User: An arginine on a loop, followed directly by a tyrosine at the start of a helix, marks this site on a Streptomyces winged helix-turn-helix transcriptional regulator.

The target is: MTPPPPRIAGADEAAGPESTPPVGCGPPAHRTPPHQGRRTATPLAARPTPVPLTADADLIAAFEVLGRKWTGIILHALATRPARYGELGTAIERISTKMLADRLRELVEAGPVTHDHPLPPGPATYTLTDDGRALLPALEQIRSWSQHRTTSSR

The starting minibinder, 66 residues long, is: SKEEKERIFREFVEEFNKLRRENGKPPYNIEKMFKGLSDEDKDKVMKLYLEDMMDEYKELLARRAA

Structure prediction before any mutation:
Amino acid sequence: MTPPPPRIAGADEAAGPESTPPVGCGPPAHRTPPHQGRRTATPLAARPTPVPLTADADLIAAFEVLGRKWTGIILHALATRPARYGELGTAIERISTKMLADRLRELVEAGPVTHDHPLPPGPATYTLTDDGRALLPALEQIRSWSQHRTTSSR
Amino acid sequence: SKEEKERIFREFVEEFNKLRRENGKPPYNIEKMFKGLSDEDKDKVMKLYLEDMMDEYKELLARRAA
Repeated sequence: MTPPPPRIAGADEAAGPESTPPVGCGPPAHRTPPHQGRRTATPLAARPTPVPLTADADLIAAFEVLGRKWTGIILHALATRPARYGELGTAIERISTKMLADRLRELVEAGPVTHDHPLPPGPATYTLTDDGRALLPALEQIRSWSQHRTTSSR
Repeated sequence: SKEEKERIFREFVEEFNKLRRENGKPPYNIEKMFKGLSDEDKDKVMKLYLEDMMDEYKELLARRAA
């Protein structure tokens, strides 16, 4: 036995045979059409309300820094030691030379990396700042997550 | 001149790669250096690599003198 067809179900709507007519207004006595009448669930029912979704402002700011391809990989590579541009290019074989240069410039401008040009004889290197080092625990958690997924291939 | 500058740089890299091999280091990959770059980007990348190579050359000289 199926419920009435959709539009014909409108006839079902006419079946609001409750003793109280439409409430809409004052007392619905209301009557509302059945769906409404569902006093059932609505007026007094503590209908579960979905938990509101929010976007965290700190995470938004963080991913403005971290959201570009290669950024986290460069930061993690520099955790080992300061490095020259070409050393990073060799270590991260898949990054293009332009992409590496752009990402390094962006990281220096944003603060996690500094590009030191010491007076001779010291080589020019890229180095993590304190700000950049503060990101390393998060990068390690991301690395661990990825490692777990790969080794848990079942 | 841009073409000549690039040619001179490539010749320098080839010679520098011989020095790197003598010291047990992998060669710089010339094809990767310039792949897909505009002329402006080539200049930028050449300058970065020249800085690295000059620093490395000074290190190698200091090692020989020791």

How should I read the results?

Reply: All structures and outcomes here come from computation, without experimental testing. Each candidate is compared with the parent sequence, the best design up to that point.

User: Is p.Met53Phe, in the binder's third helix, a tighter or a looser binder than the start?

Reply: Looser, by prediction. A flexible side chain becomes a rigid aromatic ring, but neither design settles into a reliable position on the target, so contacts cannot explain the loss.

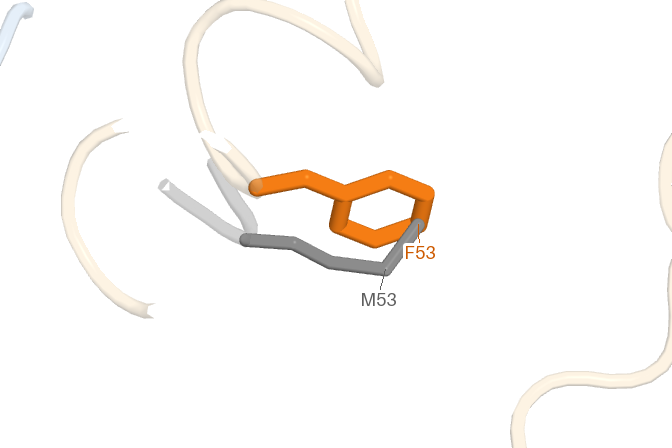
The p.Met53Phe substitution, with the old side chain gray and the new one orange; target residues, blue in these close-ups, are too distant to appear. Throughout, dashed lines are the polar contacts of just the one model drawn; the text goes by what most predictions agree on, which may be fewer bonds.

User: Which better describes p.Glu56Asp, in the same helix: stronger or weaker?

Reply: Neither; it is predicted to bind about equally. The side chain shortens by one carbon and keeps its negative charge. Placement remains uncertain, and Glu56 stays.

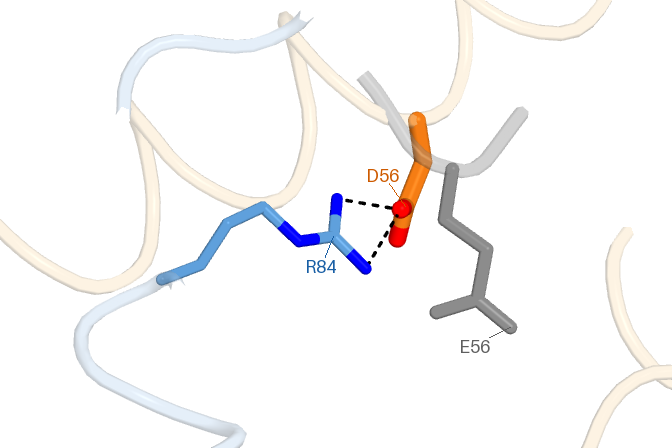
The p.Glu56Asp substitution with target Arg84.

User: Which direction does affinity move with p.Tyr49Ile, also in helix 3?

Reply: Predicted affinity stays roughly put. Trading the aromatic ring and its hydroxyl for a branched hydrocarbon leaves the binding arrangement unresolved, and Tyr49 is retained.

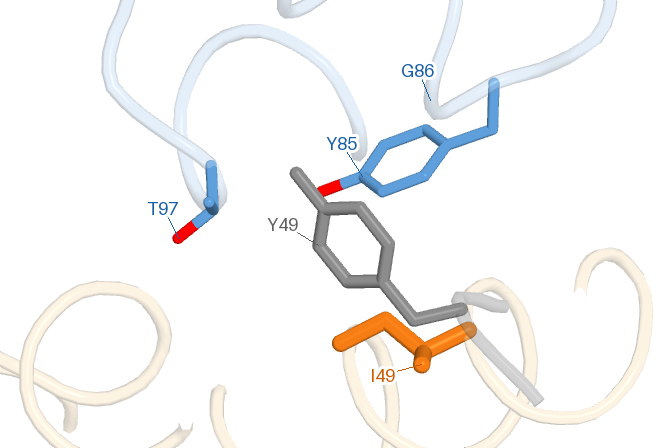
The p.Tyr49Ile substitution with target Tyr85, Gly86 and Thr97.

User: Does p.Asp41Lys, early in that helix, weaken the interaction?

Reply: Yes, the modelled interaction weakens. Reversing the charge could be unwelcome at a site with several basic residues, though there are no dependable contacts to confirm this.

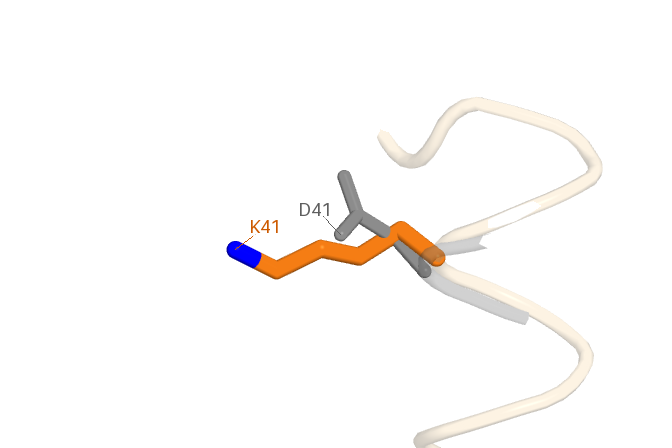
The p.Asp41Lys substitution, with the old binder overlaid on the new pose and no target residue near enough to draw.

User: Summarise the consequence of p.Lys32Tyr, in helix 2.

Reply: Essentially unaltered binding is predicted. A flexible, positive side chain becomes a neutral aromatic one without resolving where the binder sits, so Lys32 stays.

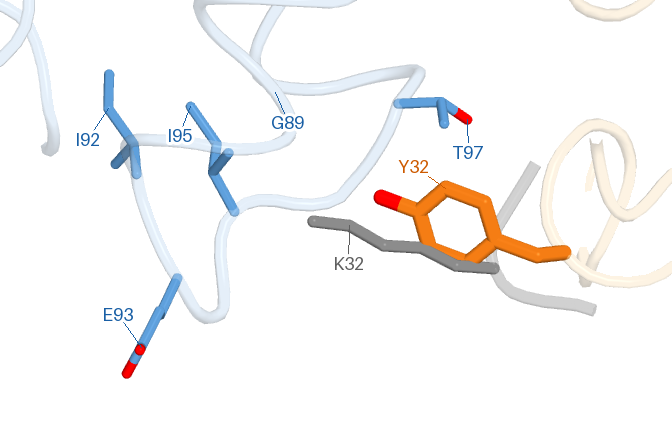
The p.Lys32Tyr substitution with target Gly89, Ile92, Glu93, Ile95 and Thr97.

User: Back in helix 3, is p.Leu48Arg tighter or looser?

Reply: Looser in the prediction. A long, charged side chain replaces a hydrophobic one. The position may need nonpolar packing, but neither pose is trustworthy enough to show it.

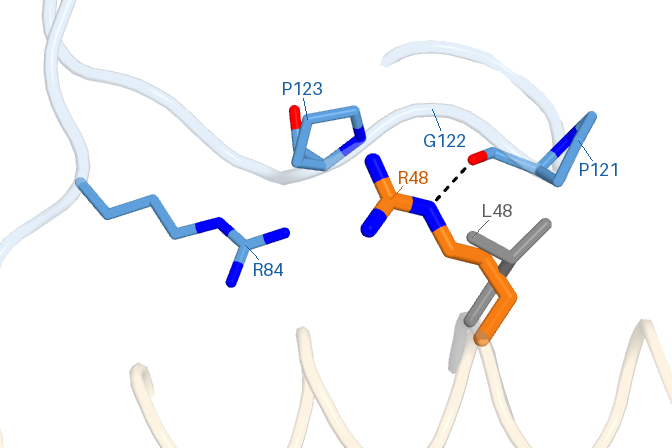
The p.Leu48Arg substitution with target Arg84, Pro121, Gly122 and Pro123, the old binder overlaid on the new pose.

User: One helical turn along, is p.Asp52Leu stronger or weaker?

Reply: It is expected to be weaker. Leucine cannot make the salt bridges or side-chain hydrogen bonds available to aspartate, although no partner can be assigned while the placement is uncertain.

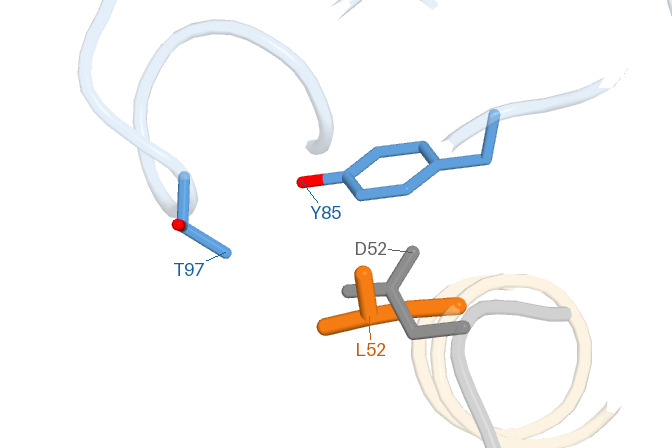
The p.Asp52Leu substitution with target Tyr85 and Thr97, the old binder overlaid on the new pose.

User: Which way does affinity go with its neighbour, p.Glu51Tyr?

Reply: Downward, as computed. Helix 3 loses an acid and gains a bulky ring. With both poses unsettled, the effects of charge and size cannot be separated.

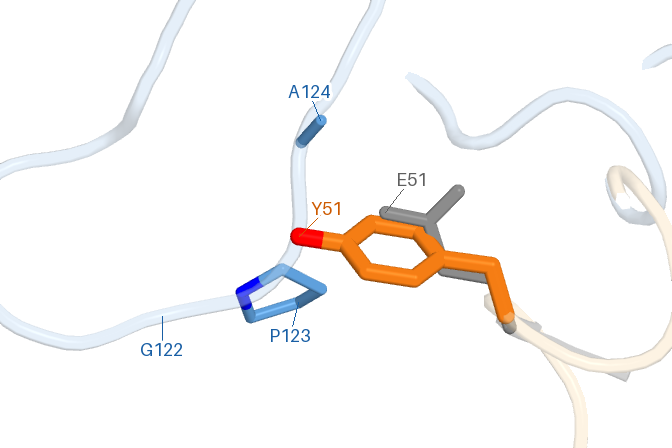
The p.Glu51Tyr substitution with target Gly122, Pro123 and Ala124, the old binder overlaid on the new pose.

User: Does p.Asp52Glu weaken the interaction?

Reply: No, the predicted interaction is essentially unaffected. The pose is still uncertain, but tolerance of glutamate and a loss with leucine suggest that charge matters more here than exact length. Asp52 remains.

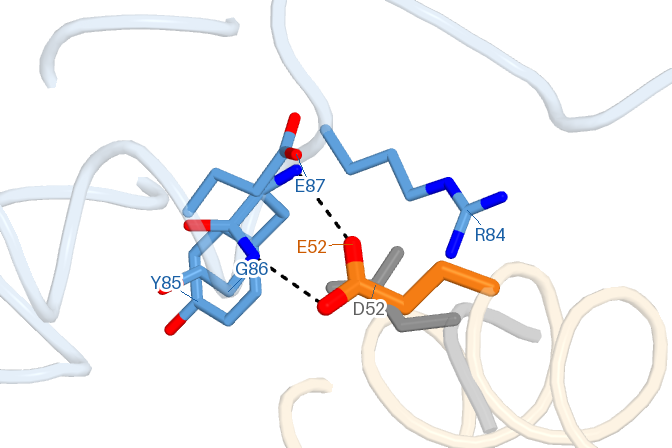
The p.Asp52Glu substitution with target Arg84, Tyr85, Gly86 and Glu87.

User: What is the consequence of p.Glu56Lys?

Reply: Reduced binding is predicted. Again no contacts are dependable, but since aspartate is tolerated and lysine is not, this position probably prefers a negative charge too.

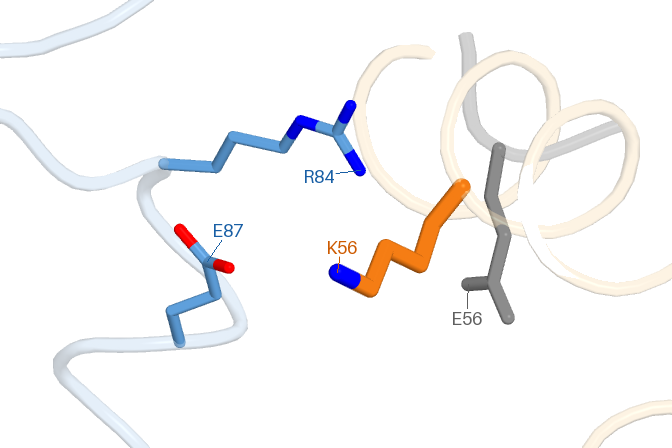
The p.Glu56Lys substitution with target Arg84 and Glu87.

User: Is p.Asp55Asn, just beside it, tighter or looser?

Reply: Looser, according to the model. Asparagine keeps nearly the same shape while dropping the charge. That points to another useful acid on helix 3, though neither design docks convincingly.

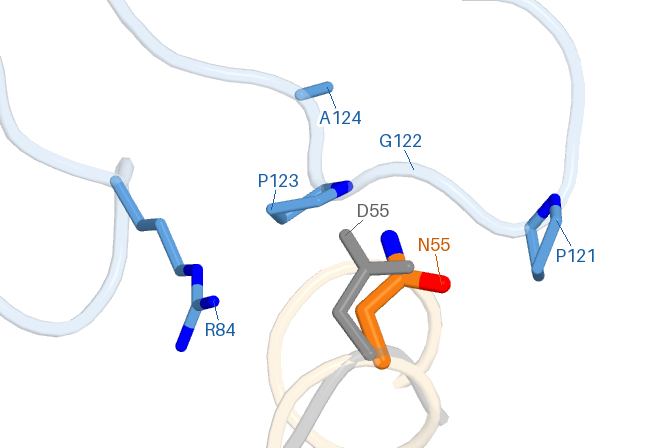
The p.Asp55Asn substitution with target Arg84 and Pro121 through Ala124.

User: Which describes p.Met33Leu, in helix 2: stronger or weaker?

Reply: A weaker binder is predicted. Both residues are hydrophobic, but leucine is branched and less adaptable. The unresolved poses leave the cause open, and the start is still the parent sequence.

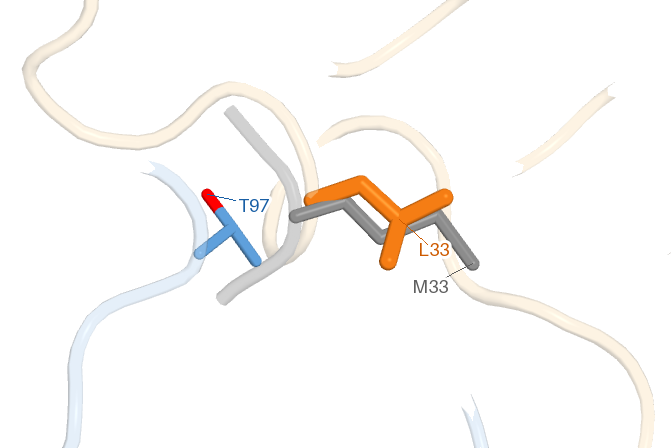
The p.Met33Leu substitution with target Thr97.

User: Which direction does affinity move with p.Val13Ala, in helix 1?

Reply: Upward in the prediction, and the binder now takes a defined position. Ala13 makes no consistent contact with the target, so the benefit is probably indirect. Alanine is smaller and favors helices more than valine does, which may help the binder's own fold. This candidate becomes the parent sequence.

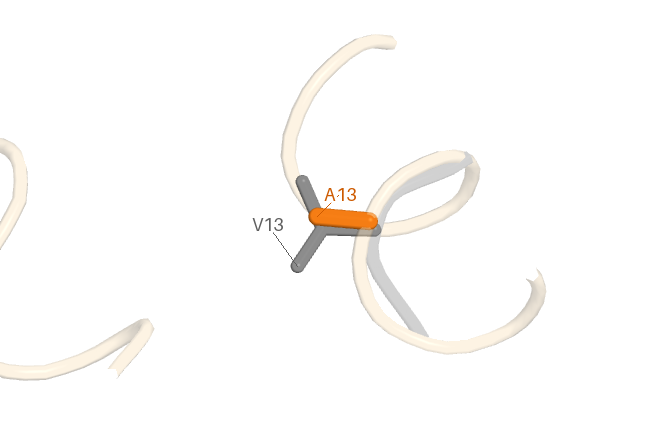
The p.Val13Ala substitution, with no target residue near enough to draw.

User: On that parent sequence, does p.Leu48Pro weaken the interaction?

Reply: Yes, the predicted interaction weakens greatly. Binder Leu48 rests against target Tyr85 and Ala101, and with proline the defined pose is lost. Proline probably both removes that packing and distorts helix 3, since it cannot donate a backbone hydrogen bond. A need for hydrophobic packing would also fit the earlier loss with arginine.

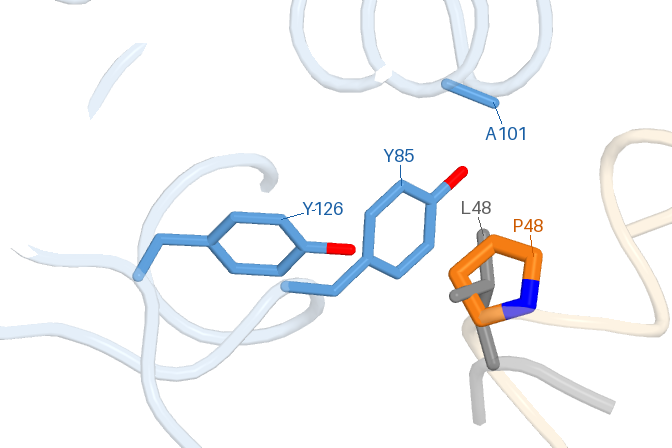
The p.Leu48Pro substitution with target Tyr85, Ala101 and Tyr126.

User: Summarise the effect of p.Leu37Val, in the loop before helix 3.

Reply: Sharply reduced binding is predicted. Binder Leu37 lies against target Lys98, while the valine candidate has no reliable placement. Shorter and branched closer to the backbone, valine may fail to reach that lysine or may unsettle the loop. Leu37 stays.

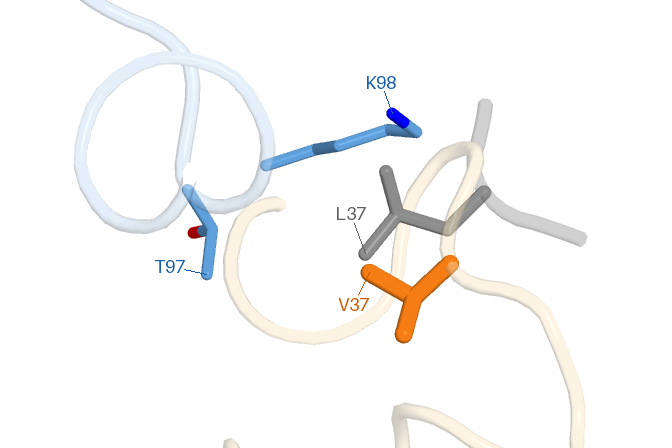
The p.Leu37Val substitution with target Thr97 and Lys98.

User: Is p.Phe9Leu, in helix 1, tighter or looser than the parent sequence?

Reply: Much tighter, by prediction. Neither phenylalanine nor leucine holds a contact with the target, but the interface shifts elsewhere. Binder Arg20 gains packing and a salt bridge with target Glu87, and binder Tyr28 gains a hydrogen bond to target Arg84. Meanwhile, binder Leu37 leaves target Lys98, binder Glu51 leaves target Ala124, and binder Glu59 loses its salt bridge to target Arg84.

The smaller side chain may let the helices repack and present a better fitting surface. The new parent sequence carries p.Phe9Leu/p.Val13Ala.

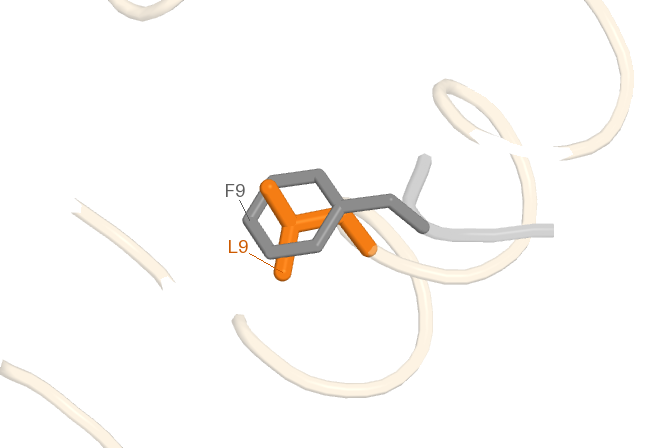
The p.Phe9Leu substitution, with no target residue near enough to draw.

User: With that background, is p.Leu48Pro stronger or weaker?

Reply: Far weaker in the model. Binder Leu48 still sits against target Tyr85 and Ala101, and proline again leaves the binder without a settled position. The changes in helix 1 apparently cannot compensate for disrupting helix 3.

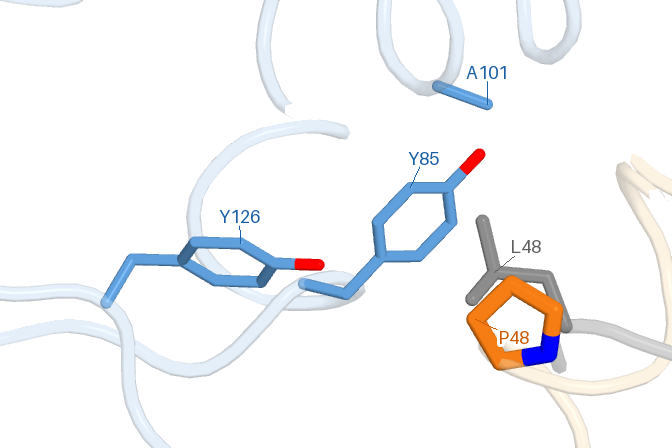
The p.Leu48Pro substitution with target Tyr85, Ala101 and Tyr126.

User: Which direction does affinity move with p.Glu56Trp?

Reply: Downward, as predicted. Binder Glu56 forms a salt bridge with target Arg84 and packs against both it and Pro123. Tryptophan keeps only the packing on Arg84.

Elsewhere, binder Glu59 regains its salt bridge to that arginine, and binder Lys32 and Asp55 gain packing on target Ser96 and Ala124, respectively. However, binder Arg20 loses its packing on target Glu87, Tyr28 its hydrogen bond to target Arg84, and Val45 its contact with target Lys98. Together with the aspartate and lysine results, this suggests that position 56 is best served by an acid. Glu56 stays.

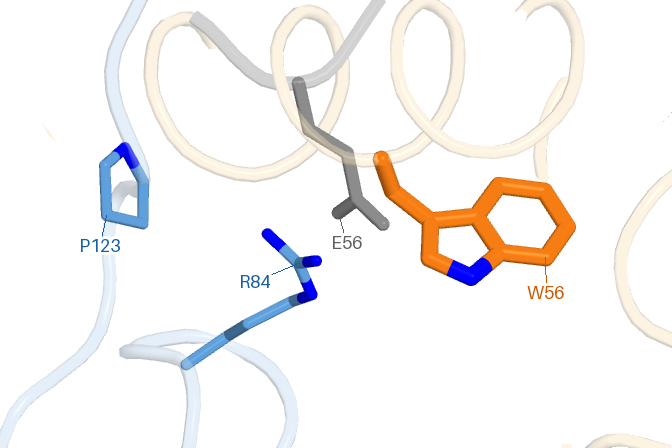
The p.Glu56Trp substitution with target Arg84 and Pro123.

User: Which design comes out best overall?

Reply: The p.Phe9Leu/p.Val13Ala design, which has a confidently modelled interface and is predicted to bind far better than the start.

Its sequence is: SKEEKERILREFAEEFNKLRRENGKPPYNIEKMFKGLSDEDKDKVMKLYLEDMMDEYKELLARRAA

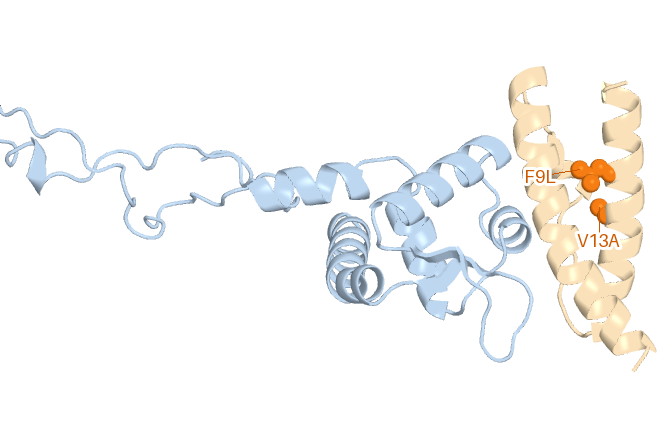
The final complex, with the target pale blue, the binder pale orange and the side chains that differ from the start shown as orange spheres.

User: What does this target want from a binder?

Reply: The predictions favor acids around target Arg84. Binder Asp52, Asp55 and Glu56 all form salt bridges with it, and Tyr28 adds a hydrogen bond. Asp52 and Asp55 also hydrogen-bond to the backbone of target Tyr85 and Ala124, respectively. Basic residues suit the target's acids, with binder Arg20 pairing with Glu87 and binder Lys44 with Asp102, although Lys44 also lies near the like-charged target Arg105.

Beside these charges, the models favor hydrophobic packing from an intact helix 3: binder Leu48 against target Tyr85 and Ala101, binder Tyr49 against Tyr85 and Thr97, and binder Val45 against Thr97 and Lys98. Binder Lys32 hydrogen-bonds to the target backbone at Gly89, Ile92, Glu93 and Ile95. Positions 32 and 49 each tolerate a substitution, but only on the poorly placed starting design, so their requirements remain uncertain. Away from the interface, the smaller Leu9 and Ala13 are favored, probably through the binder's own fold.

The predictions argue against losing the negative charge at binder positions 52, 55 or 56, placing proline or arginine at 48, putting lysine at 41, which lies against target Lys98, or shortening Leu37 to valine.